Scientist: The site on this DUF2384 domain-containing protein, from an unclassified Arthrobacter, mixes greasy helical side chains with charged groups and the polar backbone of both chain ends. How can an antibody Fv cover the former without burying the latter unpaired?

The target is: MTGRSANALLEKCGLFYDTDGLMSWLGLPYREIQERREARAILGCPTAEGDFIYPVWQFQDNGELLPGLSSILTVLSSGIDDSWTWALWLQTAVPGELNGRTVTEWLRDGGDVGPVLQLAANDAAGWAT

The starting Fv is: VH: QVQLVQSGAEVKKPGSSVKVSCKASGGRFIFFTFSWVRQAPGQGLEWMGGIALIDGDTNYAQKFQGRVTITADESTSTAYMELSSLRSEDTAVYYCARGLPVYDFGSMDVWGKGTTVTVSS VL: QSVLTQPPSVSAAPGQKVTISCSGSSSNIGSYYVSWYQQLPGTAPKLLIYDNNKRPSGIPDRFSGSKSGTSATLGITGLQTGDEADYYCGTLESGIVLTAVFGGGTKLTVL

Co-folded model of the target and the binder:
């Protein structure tokens, strides 16, 4: 895995929980975190050591995920199976469709998931090889 | 479908500079990496450098460090390569090629048709 | 001299199989995914194999890739005259900064 500089991606994607921190915060066992990650119900990004880290911004203050996240990740996965690319996509500002907000900001503010899914489908199509 | 359209052929004198453009269509430019690869007549492929648009990082092959400048303009979806202090051995076809962040510059899945640069007195 | 070593040429008859090797080091092939490119005469290179062994859409399964240690191999079965081309391996190279490198290229002749 990966020809990317991990430090640059960490800076672009903000703060992360490690697995133990996420387990503690959500009150969930390791296996549940793993199953949700594998099902694209939460976003986990692999490290060079083989562990996973989880972007903080995918969760609302009450511990619930952002609306539509699993559907969005599923659409993005049709273009590329790389969770770091998905994280960057979610944190990249969208000037037109989202008025300069990131997908994360848009969803946190209660924005419609439909336009986000369309954007995801369009970008995934550009990534597909 | 993603396409890369490069600027036209150039004829240059030794000591001058050339700037080649590469316009991308069919996807969101910020999520591309771009490489510039040259090929002298009868020779192999030689990576010159690249830019990762998401963070603006540019990397150059040591051979070209100090002579090559790679830039991009997101508003026009165009990447640029400028090579200075041209010599006759810089005569080559210059390709732009697109990659994706997960592979950095290690996988180039869409290529332009190339721009011929001829350096002669 | 290329960082990645390929044989300068290979040849075989139509319908046969060839392999093209690409030898590197721990700072490139040993650490990073390998890609392969086909360059038909007078054309731009085309991605043939990525991520060591995956084929882009439209590349027939008679093209295959593999990687072991610091070496990679492109396999082509059922050779056709249209397969005559130059073939390049490519990958990343560790250093002061991360760069890309290509092999010197292999000319395939179909006799």
């Amino acid at each position: 895995m990966t020809g990317r500089s991990a430090n640059a991606l960490l800076e672009k994607c903000g703060l992360f929980y490690d697995t133990d921190g996420l387990m503690s915060w959500l009150g969930l066992p390791y296996r549940e975190i793993q199953e949700r990650r594998e099902a694209r119900a939460i976003l986990g990004c692999p490290t060079a050591e083989g562990d996973f880290i989880y972007p903080v911004w995918q969760f609302q203050d009450n511990g619930e995920l952002l609306p539509g996240l699993s559907s969005i990740l599923t659409v993005l996965s049709s273009g590329i199976d790389d969770s770091w690319t998905w994280a960057l996509w979610l944190q990249t500002a969208v000037p037109g469709e989202l008025n300069g907000r990131t997908v994360t900001e848009w969803l946190r503010d209660g924005g419609d998931v439909g336009p986000v899914l369309q954007l995801a489908a369009n970008d995934a199509a550009g990534w597909a090889t | 479908q993603v396409q890369l359209v490069q600027s036209g052929a150039e004829v240059k004198k030794p000591g001058s500079s050339v700037k080649v453009s590469c316009k991308a269509s069919g996807g969101r430019f910020i999520f591309f990496t771009f490489s510039w690869v040259r090929q002298a007549p009868g020779q192999g492929l030689e990576w010159m450098g690249g830019i990762a648009l998401i963070d603006g990082d540019t990397n150059y092959a040591q051979k070209f460090q100090g002579r090559v400048t790679i830039t991009a303009d997101e508003s026009t979806s165009t990447a640029y390569m400028e090579l200075s202090s041209l010599r006759s051995e810089d005569t080559a076809v210059y390709y732009c090629a697109r990659g994706l962040p997960v592979y950095d510059f290690g996988s180039m899945d869409v290529w332009g048709k190339g721009t011929t640069v001829t350096v002669s007195s | 001299q290329s960082v990645l070593t390929q044989p300068p040429s290979v040849s075989a008859a139509p319908g046969q199989k060839v392999t093209i090797s690409c030898s590197g080091s721990s700072s490139n092939i040993g650490s990073y995914y390998v890609s392969w490119y086909q360059q038909l005469p007078g054309t731009a290179p085309k991605l043939l194999i990525y991520d060591n062994n995956k084929r882009p859409s439209g590349i027939p399964d008679r093209f295959s890739g593999s990687k072991s240690g610091t070496s990679a191999t492109l396999g082509i079965t059922g050779l056709q005259t249209g397969d005559e081309a130059d073939y390049y391996c490519g990958t990343l190279e560790s250093g002061i900064v991360l760069t890309a490198v290509f092999g010197g290229g292999t000319k395939l002749t179909v006799l």

Colleague: All effects on binding here are computed by a structure prediction model, as are the structures, and none is measured. Numbering is sequential along each chain. Binder residues are marked heavy or light, and each trial builds on the best design so far, the baseline.

Scientist: What does heavy P101I with light I96D/L98P do?

Colleague: Predicted binding is greatly improved, and this becomes the baseline. The contacts don't explain it: heavy P101 grazed target R4, light L98 grazed target G3, and none of the new residues has a steady partner. Heavy D104 even loses a hydrogen bond to target R4. Removing and adding proline may reshape the loops, but no single mutation can be credited.

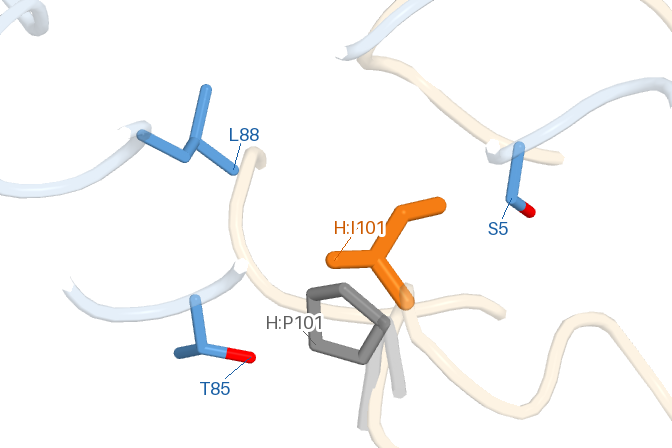
Heavy P101I near target S5, T85 and L88, with the old side chain gray, the new orange and the target blue. Only one of the repeated predictions is pictured each time, with dashes for its possible hydrogen bonds; some don't hold up in repeat predictions, and the text doesn't count them.

Scientist: And heavy D55E, in CDR-H2?

Colleague: Predicted binding is essentially unchanged, so the baseline stays. Aspartate brushes target A8, and the longer glutamate also reaches L9 and K12, apparently too faintly to matter.

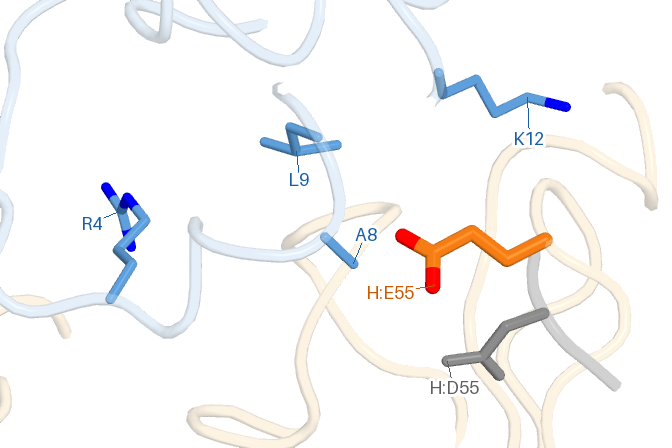
Heavy D55E near target R4, A8, L9 and K12.

Scientist: What about heavy R98I, in the framework?

Colleague: The modelled interface deteriorates sharply. Arginine donates hydrogen bonds to target T129 and the backbone of G126. Isoleucine's side chain cannot, and the pose shifts. New contacts from heavy V2 and R28 seem not to compensate.

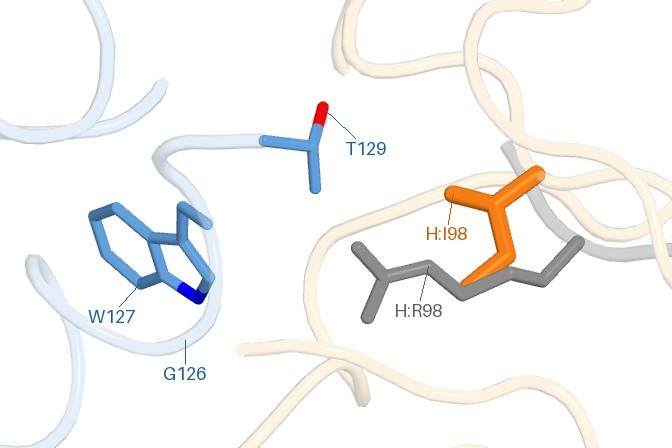
Heavy R98I near target G126, W127 and T129.

Scientist: How does heavy D104E fare, in CDR-H3?

Colleague: It is expected to reduce affinity. Aspartate only skims target R4 and S5, whereas glutamate rests against S5, and heavy D57 gains a salt bridge with target R4. Those gains leave the decline unexplained.

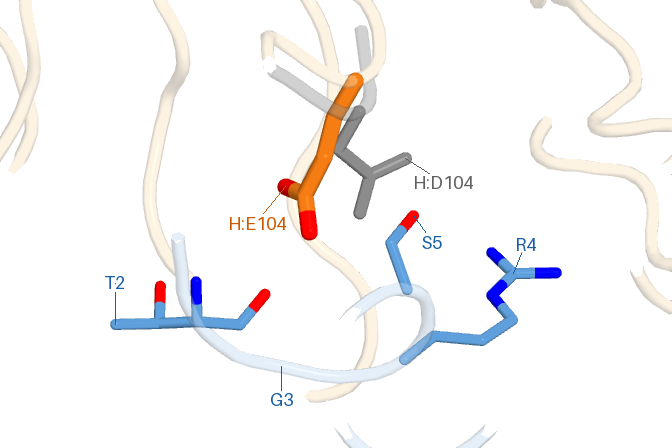
Heavy D104E near target T2, G3, R4 and S5.

Scientist: And heavy I30V/L100F/I101L?

Colleague: That design is less likely to bind, by the model. In CDR-H1, the shorter heavy V30 loses target T92. In CDR-H3, heavy F100 keeps target I80 and adds T129, while heavy L101 meets target R4 and D82. Covering charges with hydrocarbon may be costly, though the mutations aren't separated.

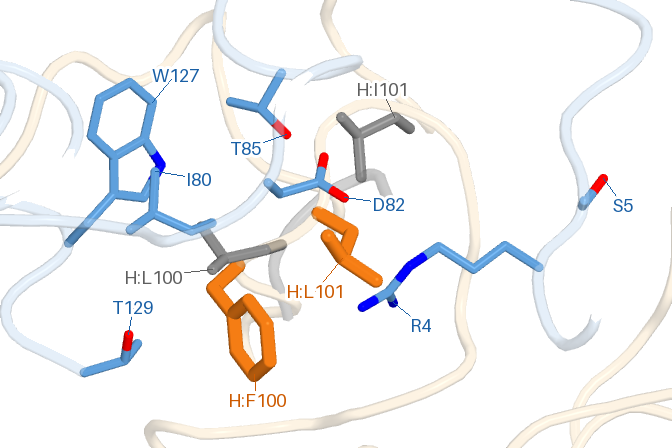
Heavy L100F/I101L near target R4, I80, D82 and T129.

Scientist: What of heavy I30V/I101F/D104G?

Colleague: Predicted binding is reduced. Heavy V30 keeps target T92 this time, while heavy G104 loses aspartate's light contacts. Heavy F101 lies against target I80 and D82, as heavy L100 leaves target I80 and heavy I54 leaves target L88. The ring may be displacing a useful neighbor.

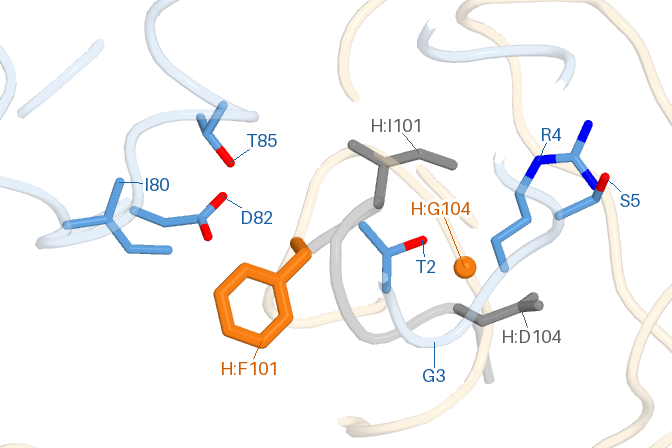
Heavy I101F/D104G near target R4, S5, I80 and D82.

Scientist: And heavy D55G/Y103L with light P56E?

Colleague: The combination is computed to be strongly unfavorable. Heavy G55 no longer brushes target A8, heavy L103 now grazes target R4, and light E56 in CDR-L2 gains a hydrogen bond to target T129. These contacts don't account for so large a decline.

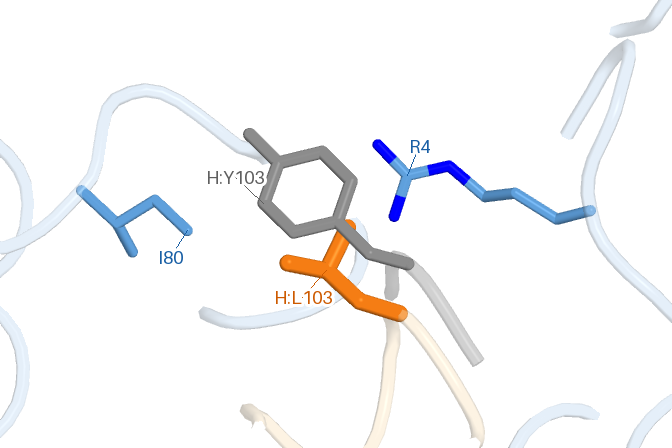
Heavy Y103L near target R4 and I80.

Scientist: What happens with heavy F31M/V102M/D104T?

Colleague: The modelled interface deteriorates. Heavy F31 in CDR-H1 sits against target W89, T92 and W127, and methionine keeps only the tryptophans. Heavy M102 trades a faint touch of target T85 for L88, which heavy I54 vacates, and heavy T104 has no steady partner. A flat ring may suit that aromatic patch better, but its share is uncertain.

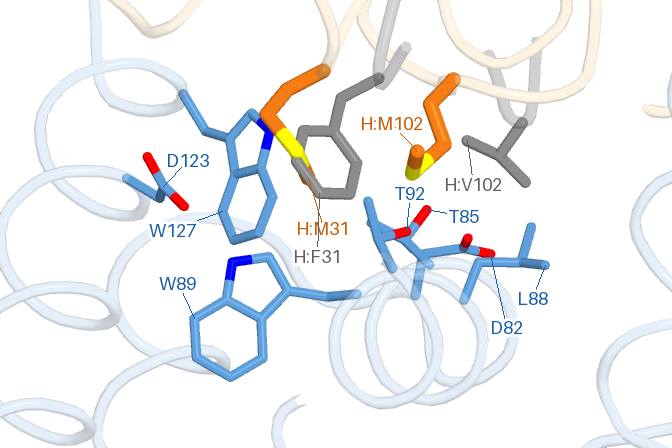
Heavy F31M/V102M near target T85, L88, W89, T92 and W127.

Scientist: And light Y32D, in CDR-L1?

Colleague: It is expected to enhance affinity and joins the baseline. The tyrosine had no steady contact, whereas aspartate hydrogen-bonds to target T2, so a compact acceptor seems to suit this polar end. The pose also shifts. Heavy V2 meets target W127 and pairs backbones with target A128, heavy R28 gains a backbone hydrogen bond to target D123, and heavy R98 releases target G126.

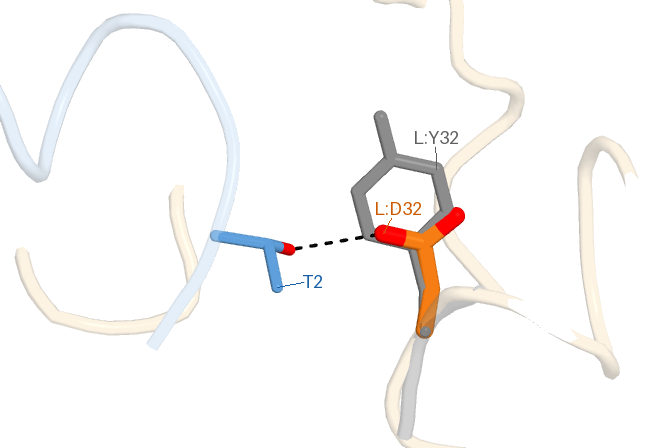
Light Y32D near target T2, with the old binder laid onto the new pose.

Scientist: What does heavy L100I do?

Colleague: Predicted binding is greatly reduced. Leucine spans target I80 and D82, but isoleucine keeps only I80, and heavy V2 loses target W127 and A128. As the side chains are isomers, branching next to the backbone is probably the difficulty.

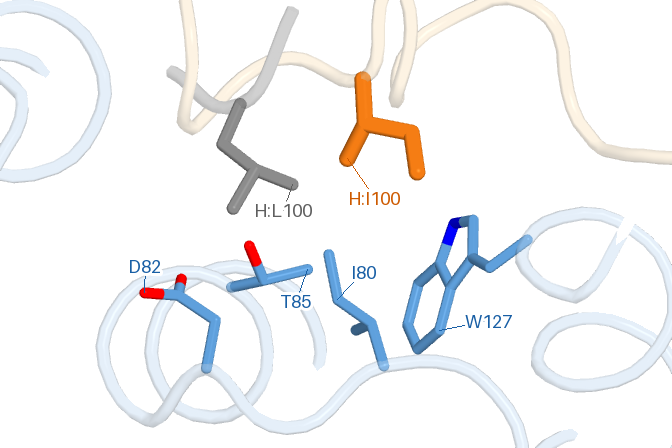
Heavy L100I near target I80, D82, T85 and W127.

Scientist: And heavy I101Y/Y103K with light D32Y?

Colleague: This is far less likely to bind, by the model. Heavy I101 now lies against target S5 and L9, whereas tyrosine turns to target R4, I80 and D82, hydrogen-bonding to R4. Heavy K103 picks up target A8 and L9. Light Y32 trades the bond to target T2 for contact with G3, and the pose shifts. Undoing the aspartate plausibly contributes.

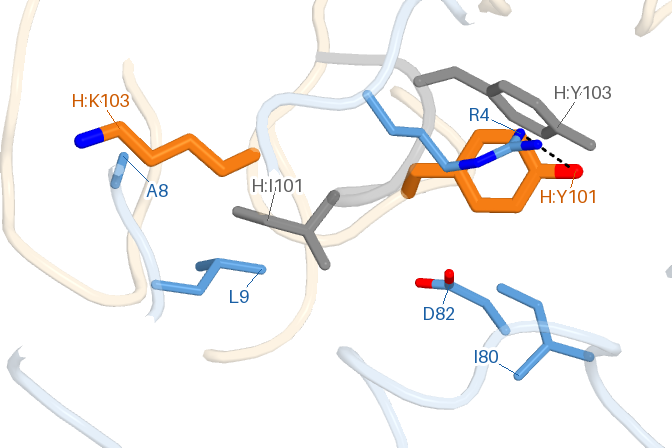
Heavy I101Y/Y103K near target R4, A8, L9, I80 and D82, with the old binder laid onto the new pose.

Scientist: How about heavy D57E with light Y33G/P98L?

Colleague: It is computed to be unfavorable. Heavy D57's salt bridge with target R4 fades to a glancing touch, although glutamate keeps the charge. Light Y33 covers target M1 and hydrogen-bonds to its backbone, while glycine does neither. Light L98 merely skims target G3 and R4. Either lost anchor could matter.

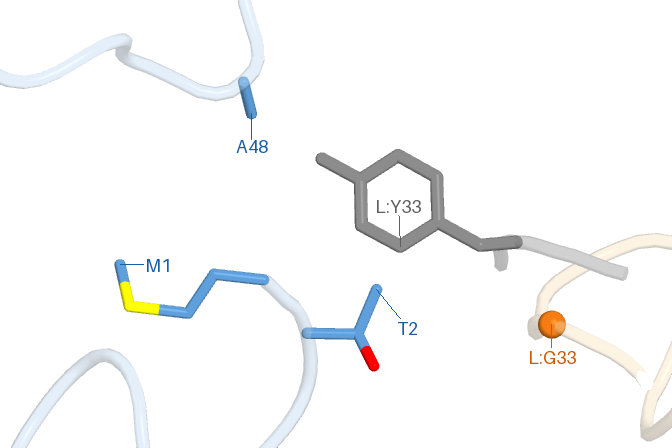
Light Y33G near target M1, T2 and A48.

Scientist: And heavy S107A, in CDR-H3?

Colleague: The modelled interface deteriorates severely. Neither residue steadily touches the target, yet heavy R28 loses backbone hydrogen bonds to target D123 and W127, and heavy L100 loses target D82. The serine hydroxyl may support the loop from within.

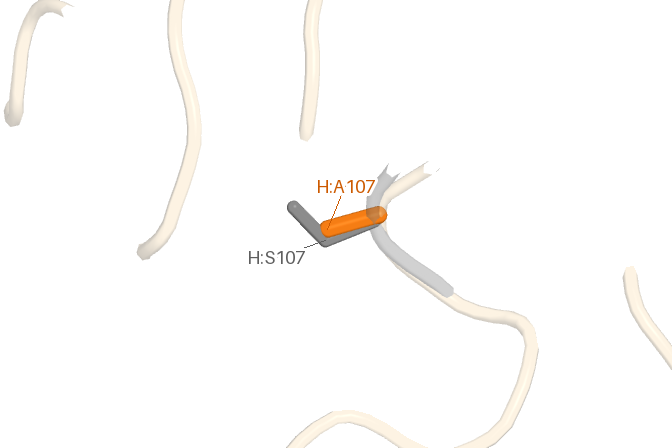
Heavy S107A, with no target residue close enough to draw.

Scientist: What of heavy I54T/L100R with light Y33H?

Colleague: That is expected to reduce affinity greatly. Heavy I54 rests on target K12 and L88, but threonine only grazes K12. Heavy R100 scarcely reaches target I80 and forms no salt bridge with D82. Light H33 loses target M1, and the pose shifts. The more polar replacements probably sacrifice useful packing.

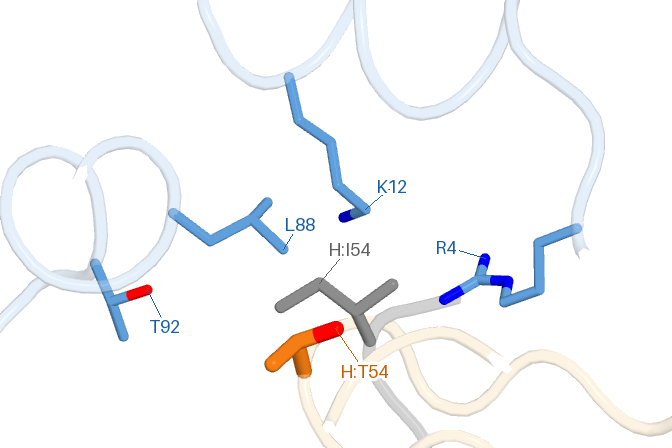
Heavy I54T near target R4, K12, L88 and T92.

Scientist: And heavy I101Y alone?

Colleague: Predicted binding is reduced. The side chain leaves target S5 and L9 for I80 and D82, the pose shifts, and heavy V2 loses target W127 and A128. As with phenylalanine earlier, the ring may compete for heavy L100's patch.

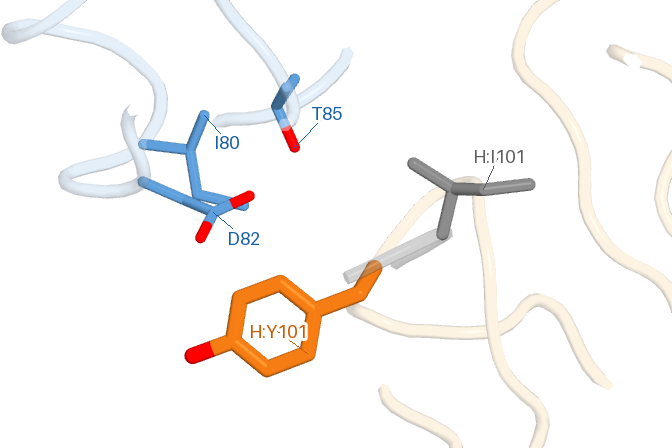
Heavy I101Y near target I80, D82 and T85, with the old binder laid onto the new pose.

Scientist: What does light N53S do, in CDR-L2?

Colleague: It is computed to be unfavorable. Neither asparagine nor serine has a steady target partner, so the contacts offer no reason.

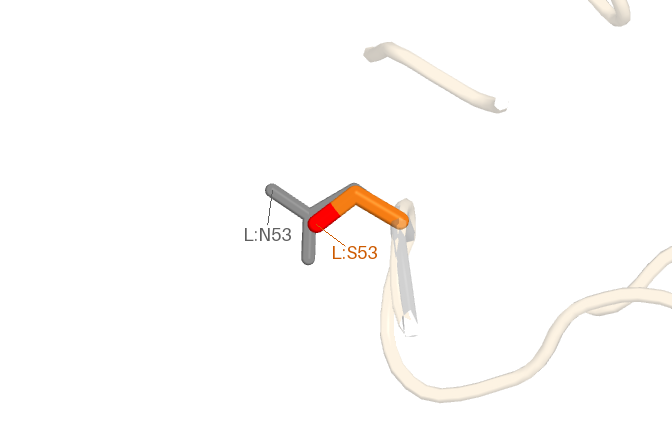
Light N53S, with the old binder laid onto the new pose and no target residue close enough to draw.

Scientist: Which design comes out best?

Colleague: The one carrying heavy P101I and light Y32D/I96D/L98P. Its interface is confidently modelled, and predicted binding is greatly improved over the start.

Its sequence is: VH: QVQLVQSGAEVKKPGSSVKVSCKASGGRFIFFTFSWVRQAPGQGLEWMGGIALIDGDTNYAQKFQGRVTITADESTSTAYMELSSLRSEDTAVYYCARGLIVYDFGSMDVWGKGTTVTVSS VL: QSVLTQPPSVSAAPGQKVTISCSGSSSNIGSDYVSWYQQLPGTAPKLLIYDNNKRPSGIPDRFSGSKSGTSATLGITGLQTGDEADYYCGTLESGDVPTAVFGGGTKLTVL

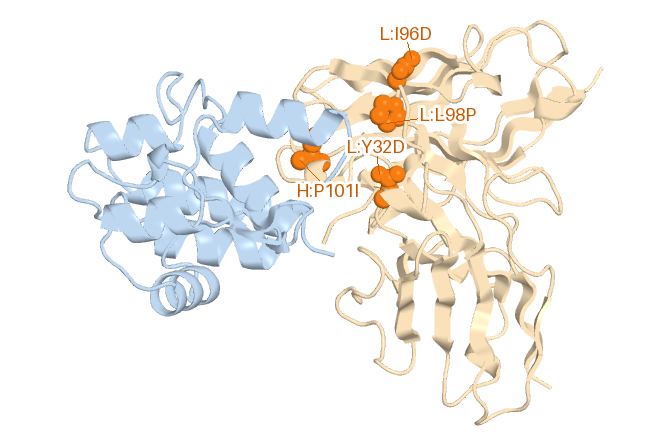
The final complex, with the target pale blue, the binder pale orange and the mutated side chains as orange spheres.

Scientist: So what does this target want from a binder?

Colleague: The predictions favor a hydrophobic center: aromatic heavy F31 and F32 around target W127, heavy L100 on target I80, heavy I101 on target S5 and L9, and heavy I54 on target K12 and L88. Around it, they favor polar partners: light D32 and Y33 for target T2 and M1, heavy D57 and D104 for target R4 and S5, and heavy R28, R98 and the V2 backbone for the target's C-terminal stretch. Single mutations support heavy R98, L100, I101 and D104 and light D32, while the rest are inferred from contacts or combined mutations.

They disfavor isoleucine at heavy 98 or 100, rings at heavy 101 and a longer acid at heavy 104. They also favor keeping heavy S107 and light N53, although neither steadily touches the target.